# Designing a minibinder against a Parcubacteria DUF2622 protein

The surface this binder covers is a helix and its neighboring loops and strands on a DUF2622 domain-containing protein from the Parcubacteria group. The binder is a helical protein of 90 residues. All structures and binding effects here are computed, not measured.

Target sequence: MSNYTVRVELHSAQYNPDFEILHSAMQNEGFSKLITSDNGKIYHLPRGEYTISTSENRSQVLKTTQRAVQKTGESAEILVTESAGRTWDGLSEKK

Starting binder: MSSKELLRRLFRENWEEMLEEAKKAKSHKEVMRIAFEIIARALMEEEGFDEYEVEDAISENLPSVFFEYLYKIFKEAGFKGYEEFIERLQ

Here is the predicted structure of the unmutated complex.
């Protein structure tokens, strides 16, 4: 099992539905837009950021992300990073 | 009140505005934008949701509420091909 962080930037963000469709499609593929701290608090990743824990490799994770982006009908920049760890500041806590 | 019940109420309360704007739209995506923007605005202004709470409410209820009402809007606004459009999003 490896942890991946995926950054998706939609090229045409003219309206809100593209982000909502993306979030739903990514969630359906097993990604999360949330991250849990060591103390158990849950935070929203920055918009366009997702995480997944999977046995798939980087290329397979990219292909899965492309499938989700297709649902928006928009082109996107996608970066898949296999994460050794994450740290953050300023994220919004999920209630 | 559940998120679904809240969203259904907001769709009903804003239906006339939503339909009127949808009739001016030129594409399926434009109709979808209109619906999502009106509901997002209502969530923020009437219910006090922040940006992330709006995103959660909408994305978690796409098939169960939003697509149901999009189907109705498309039909009443006279669009064609909306069944295939909505199916592709699922």
């Amino acid at each position: 099992m490896s942890n991946y962080t995926v950054r998706v930037e939609l090229h045409s963000a003219q309206y809100n539905p593209d982000f909502e469709i993306l979030h739903s499609a990514m969630q359906n593929e097993g990604f999360s837009k949330l991250i849990t701290s060591d103390n158990g608090k849950i935070y929203h990743l920055p918009r366009g950021e997702y995480t997944i824990s999977t046995s798939e490799n980087r290329s397979q994770v990219l292909k899965t992300t492309q499938r989700a982006v297709q649902k928006t009908g928009e082109s996107a920049e996608i970066l898949v990073t296999e994460s050794a760890g994450r740290t953050w500041d300023g994220l919004s806590e999920k209630k | 009140m559940s998120s679904k019940e809240l969203l259904r109420r907001l769709f009903r309360e804003n239906w006339e505005e939503m339909l009127e704007e949808a009739k001016k739209a030129k594409s399926h995506k434009e109709v979808m934008r209109i619906a999502f923007e009106i509901i997002a605005r209502a969530l923020m202004e009437e219910e006090g949701f922040d940006e992330y709470e709006v995103e959660d409410a909408i994305s978690e209820n796409l098939p169960s509420v939003f697509f149901e009402y999009l189907y109705k809007i498309f039909k009443e606004a006279g669009f064609k091909g909306y069944e295939e459009f909505i199916e592709r999003l699922q």

Each trial mutates the parent, meaning the best design so far. Mutations always refer to the binder.

## Helix 3 and its neighbors

Trial 1 is Y52L/E60D, both in helix 3. Binder Y52 lies against target H44 and S92, while E60 only grazes target K94. I'd call the pair a predicted winner for binding, and it becomes the parent. L52 keeps the H44 contact, and D60 brushes target Q27. Binder E55 gains a hydrogen bond to target H23, while binder E51 loses its salt bridge to target R47. The shorter side chains may let the helix settle differently, but neither can be credited alone.

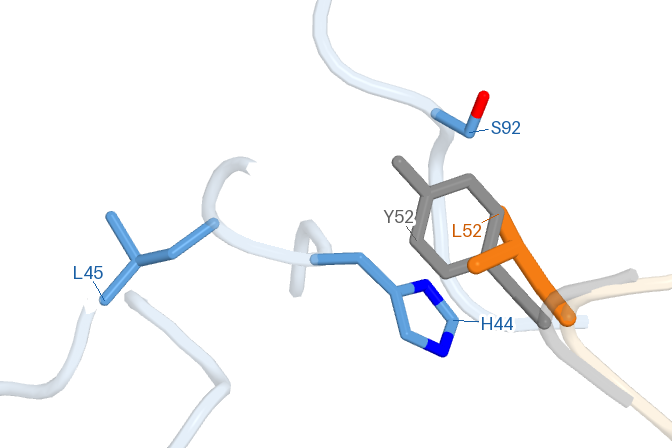
Y52L near target H44, L45 and S92, with the old side chain in gray, the new one in orange and target residues in blue. These views use one predicted model apiece and draw its polar contacts as dashes; the description keeps to bonds found in a majority of the models.

Trial 2 is F36L/E55W. Binder F36, in helix 2, rests on target P17 and E20, and E55 bonds to target H23 and R47. Modeling suggests that the binder loses a great deal of affinity. No reliable bound arrangement emerges. Losing an aromatic ring and forcing a bulky one into a polar site are both plausible causes.

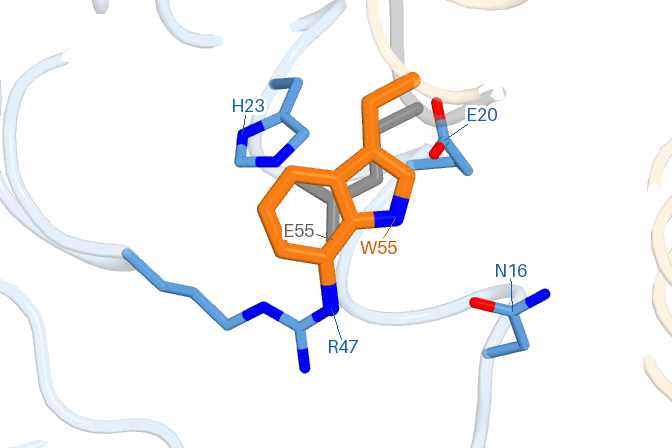
E55W near target N16, E20, H23 and R47.

Trial 3 is L52F/R88Q. Binder L52 contacts target H44, and R88, in helix 5, just reaches target K71. This binder is predicted to bind more weakly than the parent. F52 regains the S92 contact and Q88 hydrogen-bonds to the backbone of target Q70, but binder D56 loses its hydrogen bond to H44. A ring at 52 may disturb that bond, although the starting design accommodates both.

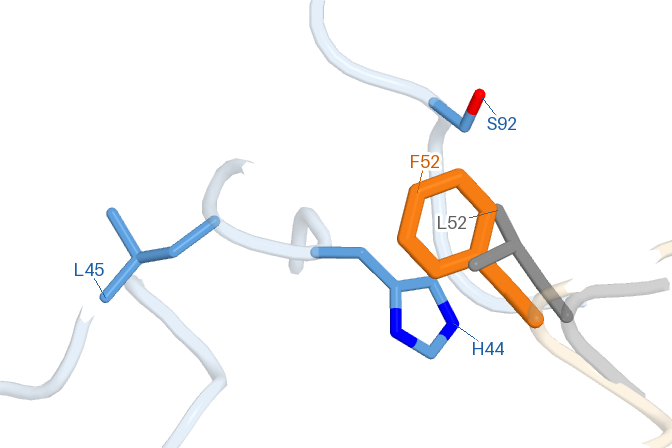
L52F near target H44, L45 and S92.

Trial 4 is E55K/D56T. Binder E55 pairs with target H23 and R47, while D56 forms salt bridges with target K33 and K94 and a hydrogen bond with H44. I'd call this a heavy loser for predicted binding. The model cannot place the binder with confidence. Removing two acids and adding a lysine probably suits this basic patch poorly.

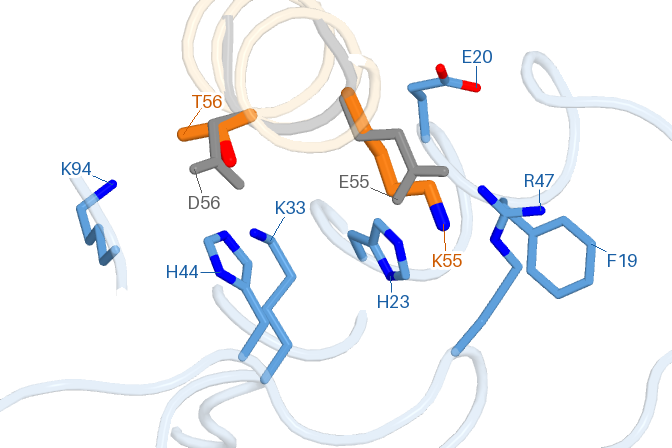
E55K/D56T overlaid on the parent's pose, near target E20, H23, K33, H44, R47 and K94.

## Around target P17, E20 and I21

Trial 5 is F36Y/E55S. Binder F36 covers target P17 and E20, and E55 engages target H23 and R47. In the model, the binder gains substantial affinity, and both mutations carry forward. Y36 keeps the ring contacts and extends to target N16, and both new hydroxyl-bearing residues hydrogen-bond to E20. Binder L62 also reaches E20, while binder K29 loses its salt bridge to target D18. My reading is that E20 benefits from two donors and from losing an acidic neighbor, though the mutations' separate shares are unknown.

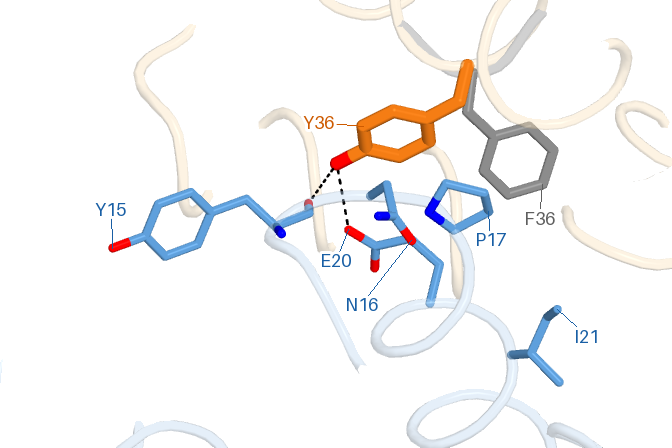
F36Y near target Y15, N16, P17, E20 and I21.

Trial 6 is L62A/L89M. Binder L62, in the loop after helix 3, touches target E20, I21 and S24, and L89, in helix 5, also touches I21. The variant is expected to bind far more weakly than the parent. A62 makes no lasting contact, M89 moves to target K71, and binder Y36 loses its hydrogen bond to E20. Binder R33 picks up target P17 and D18. Losing hydrophobic cover over I21 may let the binder slip.

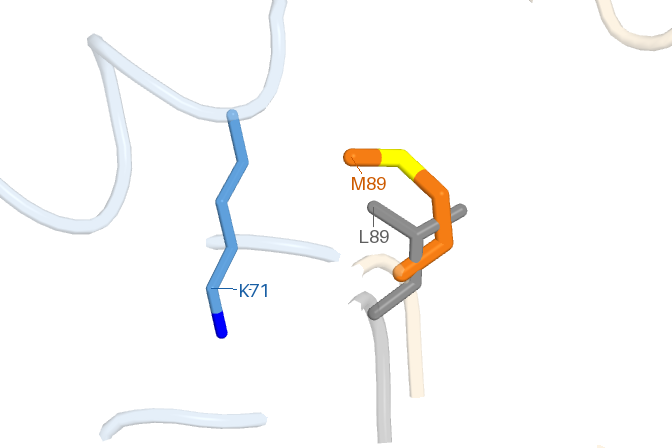
L89M near target K71, with the parent overlaid on the new pose.

Trial 7 is Y36R/S59N. Binder Y36 spans target N16, P17 and E20, and S59, in helix 3, sits against target E20 and H23. I'd call Y36R/S59N a major predicted loser. No dependable pose is found. Arginine could in principle pair with E20, but it lacks a ring to lay over P17, and asparagine may crowd position 59.

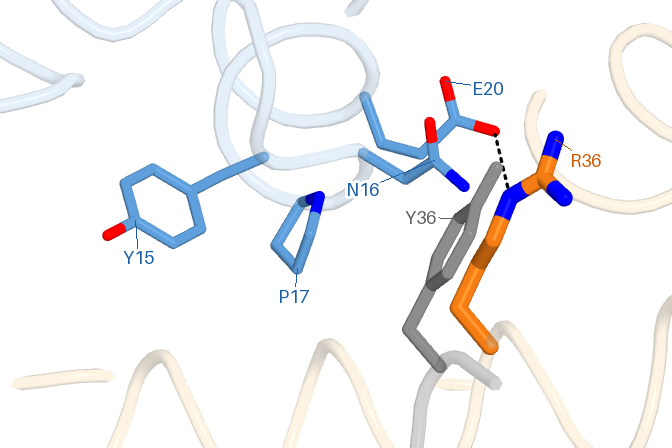
Y36R near target Y15, N16, P17 and E20.

Trial 8 is Y36P/E53D. Binder Y36 supplies its ring contacts and the bond to target E20, whereas E53, in helix 3, skims target K95. Modeling suggests a steep drop in affinity. Neither new residue holds a contact, and binder M32 and L89 come away from target P17 and I21, respectively. Proline is the likelier cause, since it removes both ring and hydroxyl and tends to distort helices.

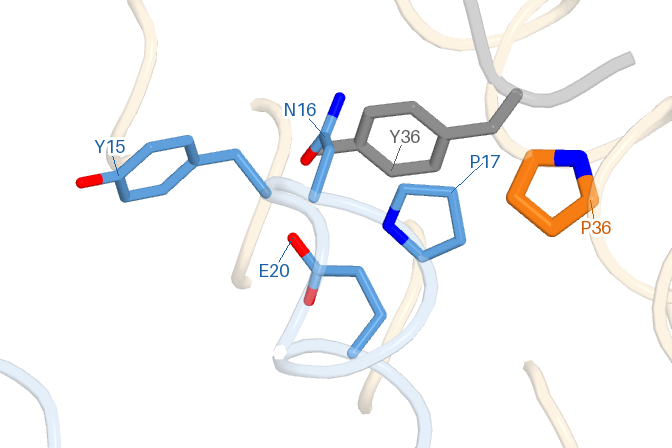
Y36P near target Y15, N16, P17 and E20.

## The binder's C-terminal end

Trial 9 is E53L/Q90E. Binder E53 has only its faint contact with target K95, and the terminal Q90 hydrogen-bonds through its backbone to target K71. Computed binding is much weaker than the parent's. E90 keeps the backbone bond, and L53 has no stable partner. The contacts don't explain a loss this large.

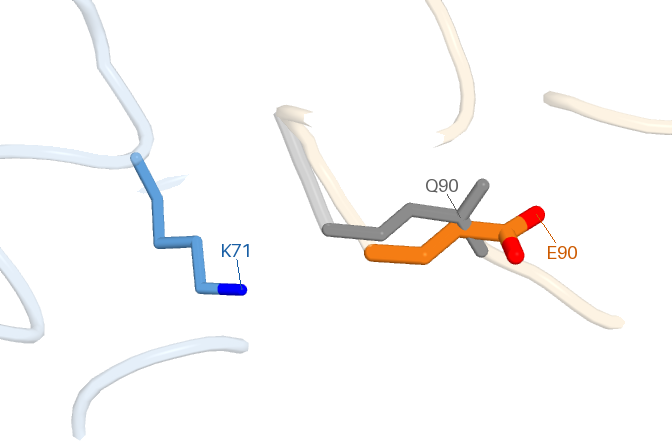
Q90E near target K71.

Trial 10 is R8E/L89M. Binder R8, in helix 1, has no persistent target contact, and L89 leans on target I21. I'd call this pair a winner in the prediction, and it becomes the parent. E8 stays off the interface, while M89 keeps the I21 contact. Binder F66, in helix 4, now meets target P17, and binder L62 leaves E20. Flexible methionine may fit better, or R8E may act indirectly. Either way, M89 is tolerated here, which points toward L62A as the trouble in trial 6.

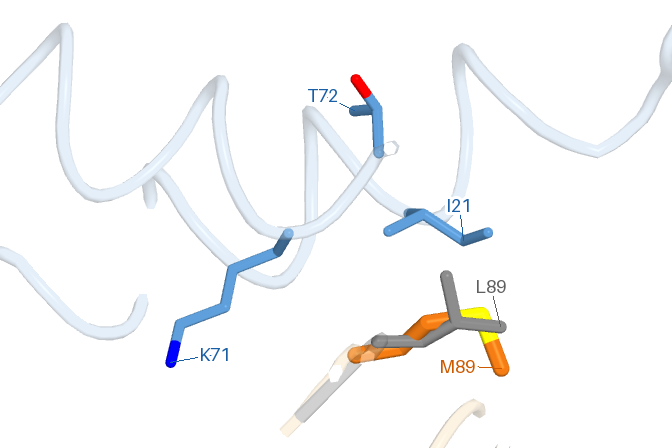
L89M near target I21, K71 and T72.

## Helices 2 and 3 across the target face

Trial 11 is Y36H/D56L. Binder Y36 contacts target N16, P17 and E20, and D56 ties together target K33, H44 and K94. The modelled binder loses much of its affinity. H36 preserves tyrosine's contacts, including the hydrogen bond, but L56 merely rests against H44. Binder S55 also loses its bond to E20. I suspect the missing salt bridges most, though histidine may contribute.

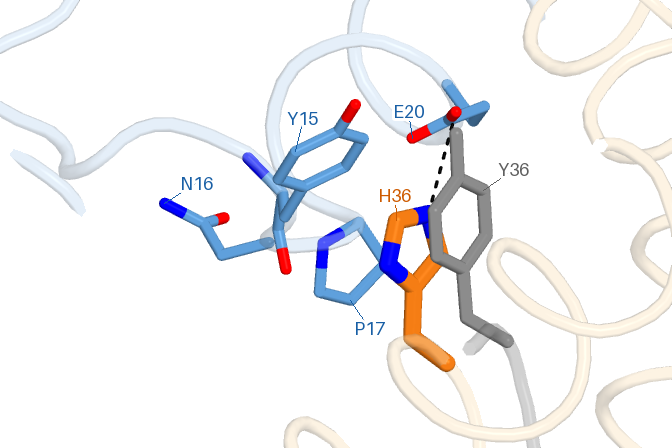
Y36H near target Y15, N16, P17 and E20.

Trial 12 is M32V/D56H. Binder M32, in helix 2, lies across target P17 and I21, and D56 pairs with target K33, H44 and K94. This binder is predicted to bind far less well than the parent. Its position on the target is uncertain. Valine has less reach and favors helices less than methionine, and histidine cannot supply aspartate's negative charge, so either could be responsible.

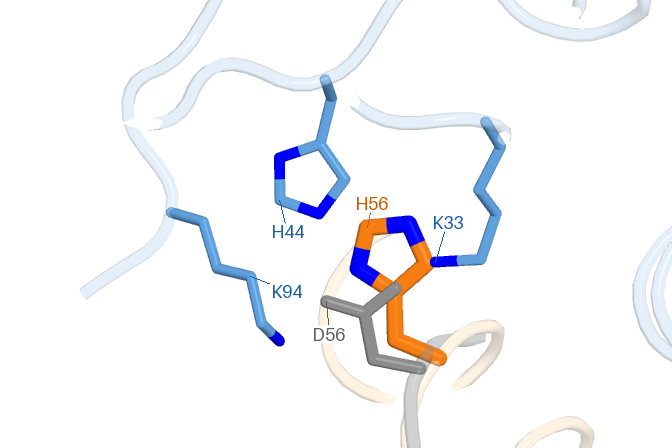
D56H overlaid on the parent's pose, near target K33, H44 and K94.

Trial 13 is I58V/R88K. Binder I58, in helix 3, touches target E20, and R88 lightly contacts target K71. I'd call these mutations about neutral for predicted binding, and the parent stays. V58 and K88 keep the same contacts, suggesting that both positions tolerate conservative changes.

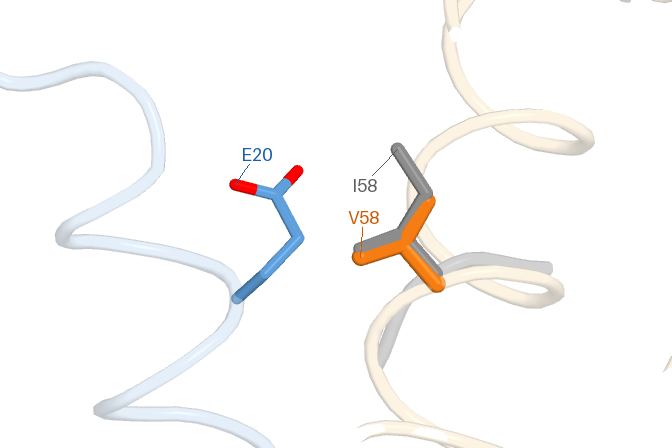
I58V near target E20.

Trial 14 is Y36L/S55D. Binder Y36 and S55 both hydrogen-bond to target E20, and Y36 also covers target N16 and P17. Modeling suggests that affinity falls sharply. No convincing complex results. Both donors are gone and an acid is introduced near E20, which probably adds repulsion.

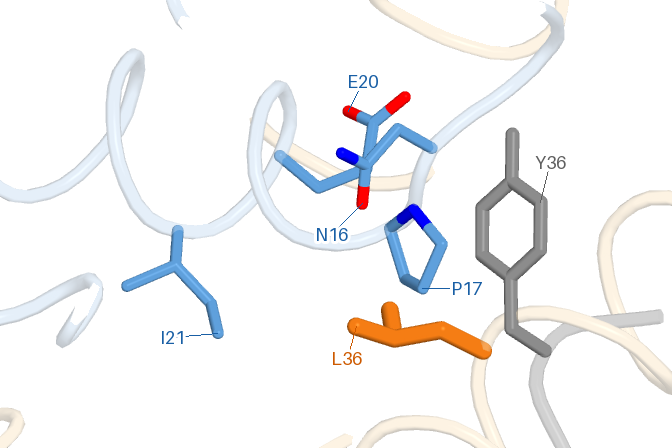
Y36L near target N16, P17, E20 and I21.

Trial 15 is S59K/M89L. Binder S59 nestles against target E20 and H23, and M89 against target I21. Predicted binding is far weaker than the parent's. K59 keeps serine's contacts, reaches target K33 and hydrogen-bonds to target Q27, while L89 still touches I21. However, binder D56 loses its packing against H44, and binder L62 leaves S24. Leucine at 89 served earlier parents, so I suspect lysine's bulk, or its charge beside K33, despite the extra contacts.

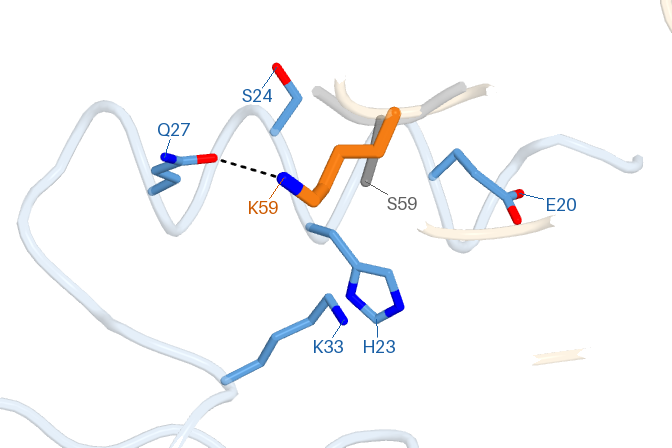
S59K near target E20, H23, S24, Q27 and K33.

Trial 16 is D56S/D60S. Binder D56 engages target K33, H44 and K94, while D60 is at the fringe, by target Q27. I'd call this a big loser for predicted binding. Neither serine maintains a contact, and binder K29 regaining its salt bridge to target D18 does not compensate. The lost charge at 56 is the likeliest explanation.

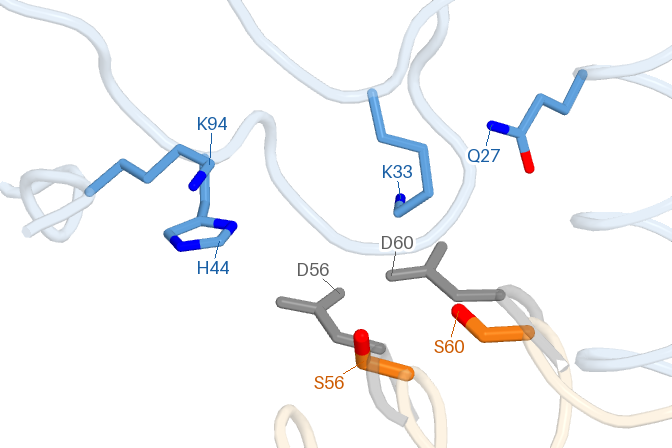
D56S/D60S near target Q27, K33, H44 and K94.

## The whole interface

The best design comes from trial 10 and carries R8E/F36Y/Y52L/E55S/E60D/L89M. It is predicted to bind far better than the starting binder, with a confidently modelled interface.

Final binder: MSSKELLERLFRENWEEMLEEAKKAKSHKEVMRIAYEIIARALMEEEGFDELEVSDAISDNLPSVFFEYLYKIFKEAGFKGYEEFIERMQ

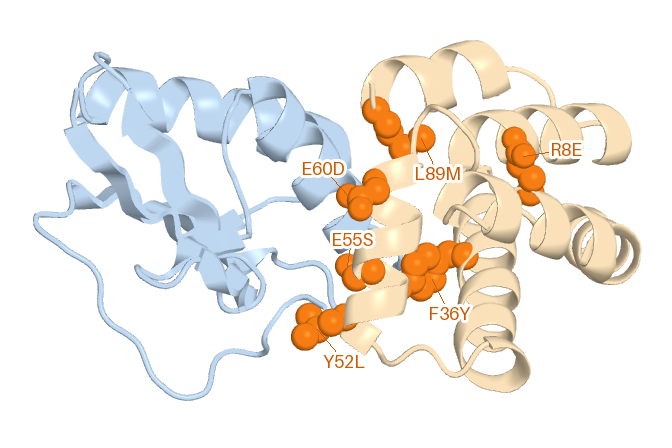
The final complex, with the target in pale blue, the binder in pale orange and side chains that differ from the start as orange spheres.

Because mutations come in pairs, preferences at single positions are inferences. The predictions favor hydrophobic cover over target P17 and I21, supplied by binder M32, L62, F66 and M89. They favor neutral hydrogen-bond donors around target E20: tyrosine at binder 36, whose ring also covers P17, and serine at 55.

Facing target K33, H44 and K94, they favor aspartate at binder 56, since every variant replacing it fares far worse in the model. Beside it, they lean toward leucine over an aromatic ring at 52 and a small residue at 59. At the rim, binder K29 forms a salt bridge with target E74 and the backbone of binder Q90 bonds to target K71, while 58 and 88 accept conservative changes.

The predictions argue against losing the ring at 36 or the charge at 56, shortening 32 or 62, enlarging 59, and putting tryptophan, lysine or aspartate at 55.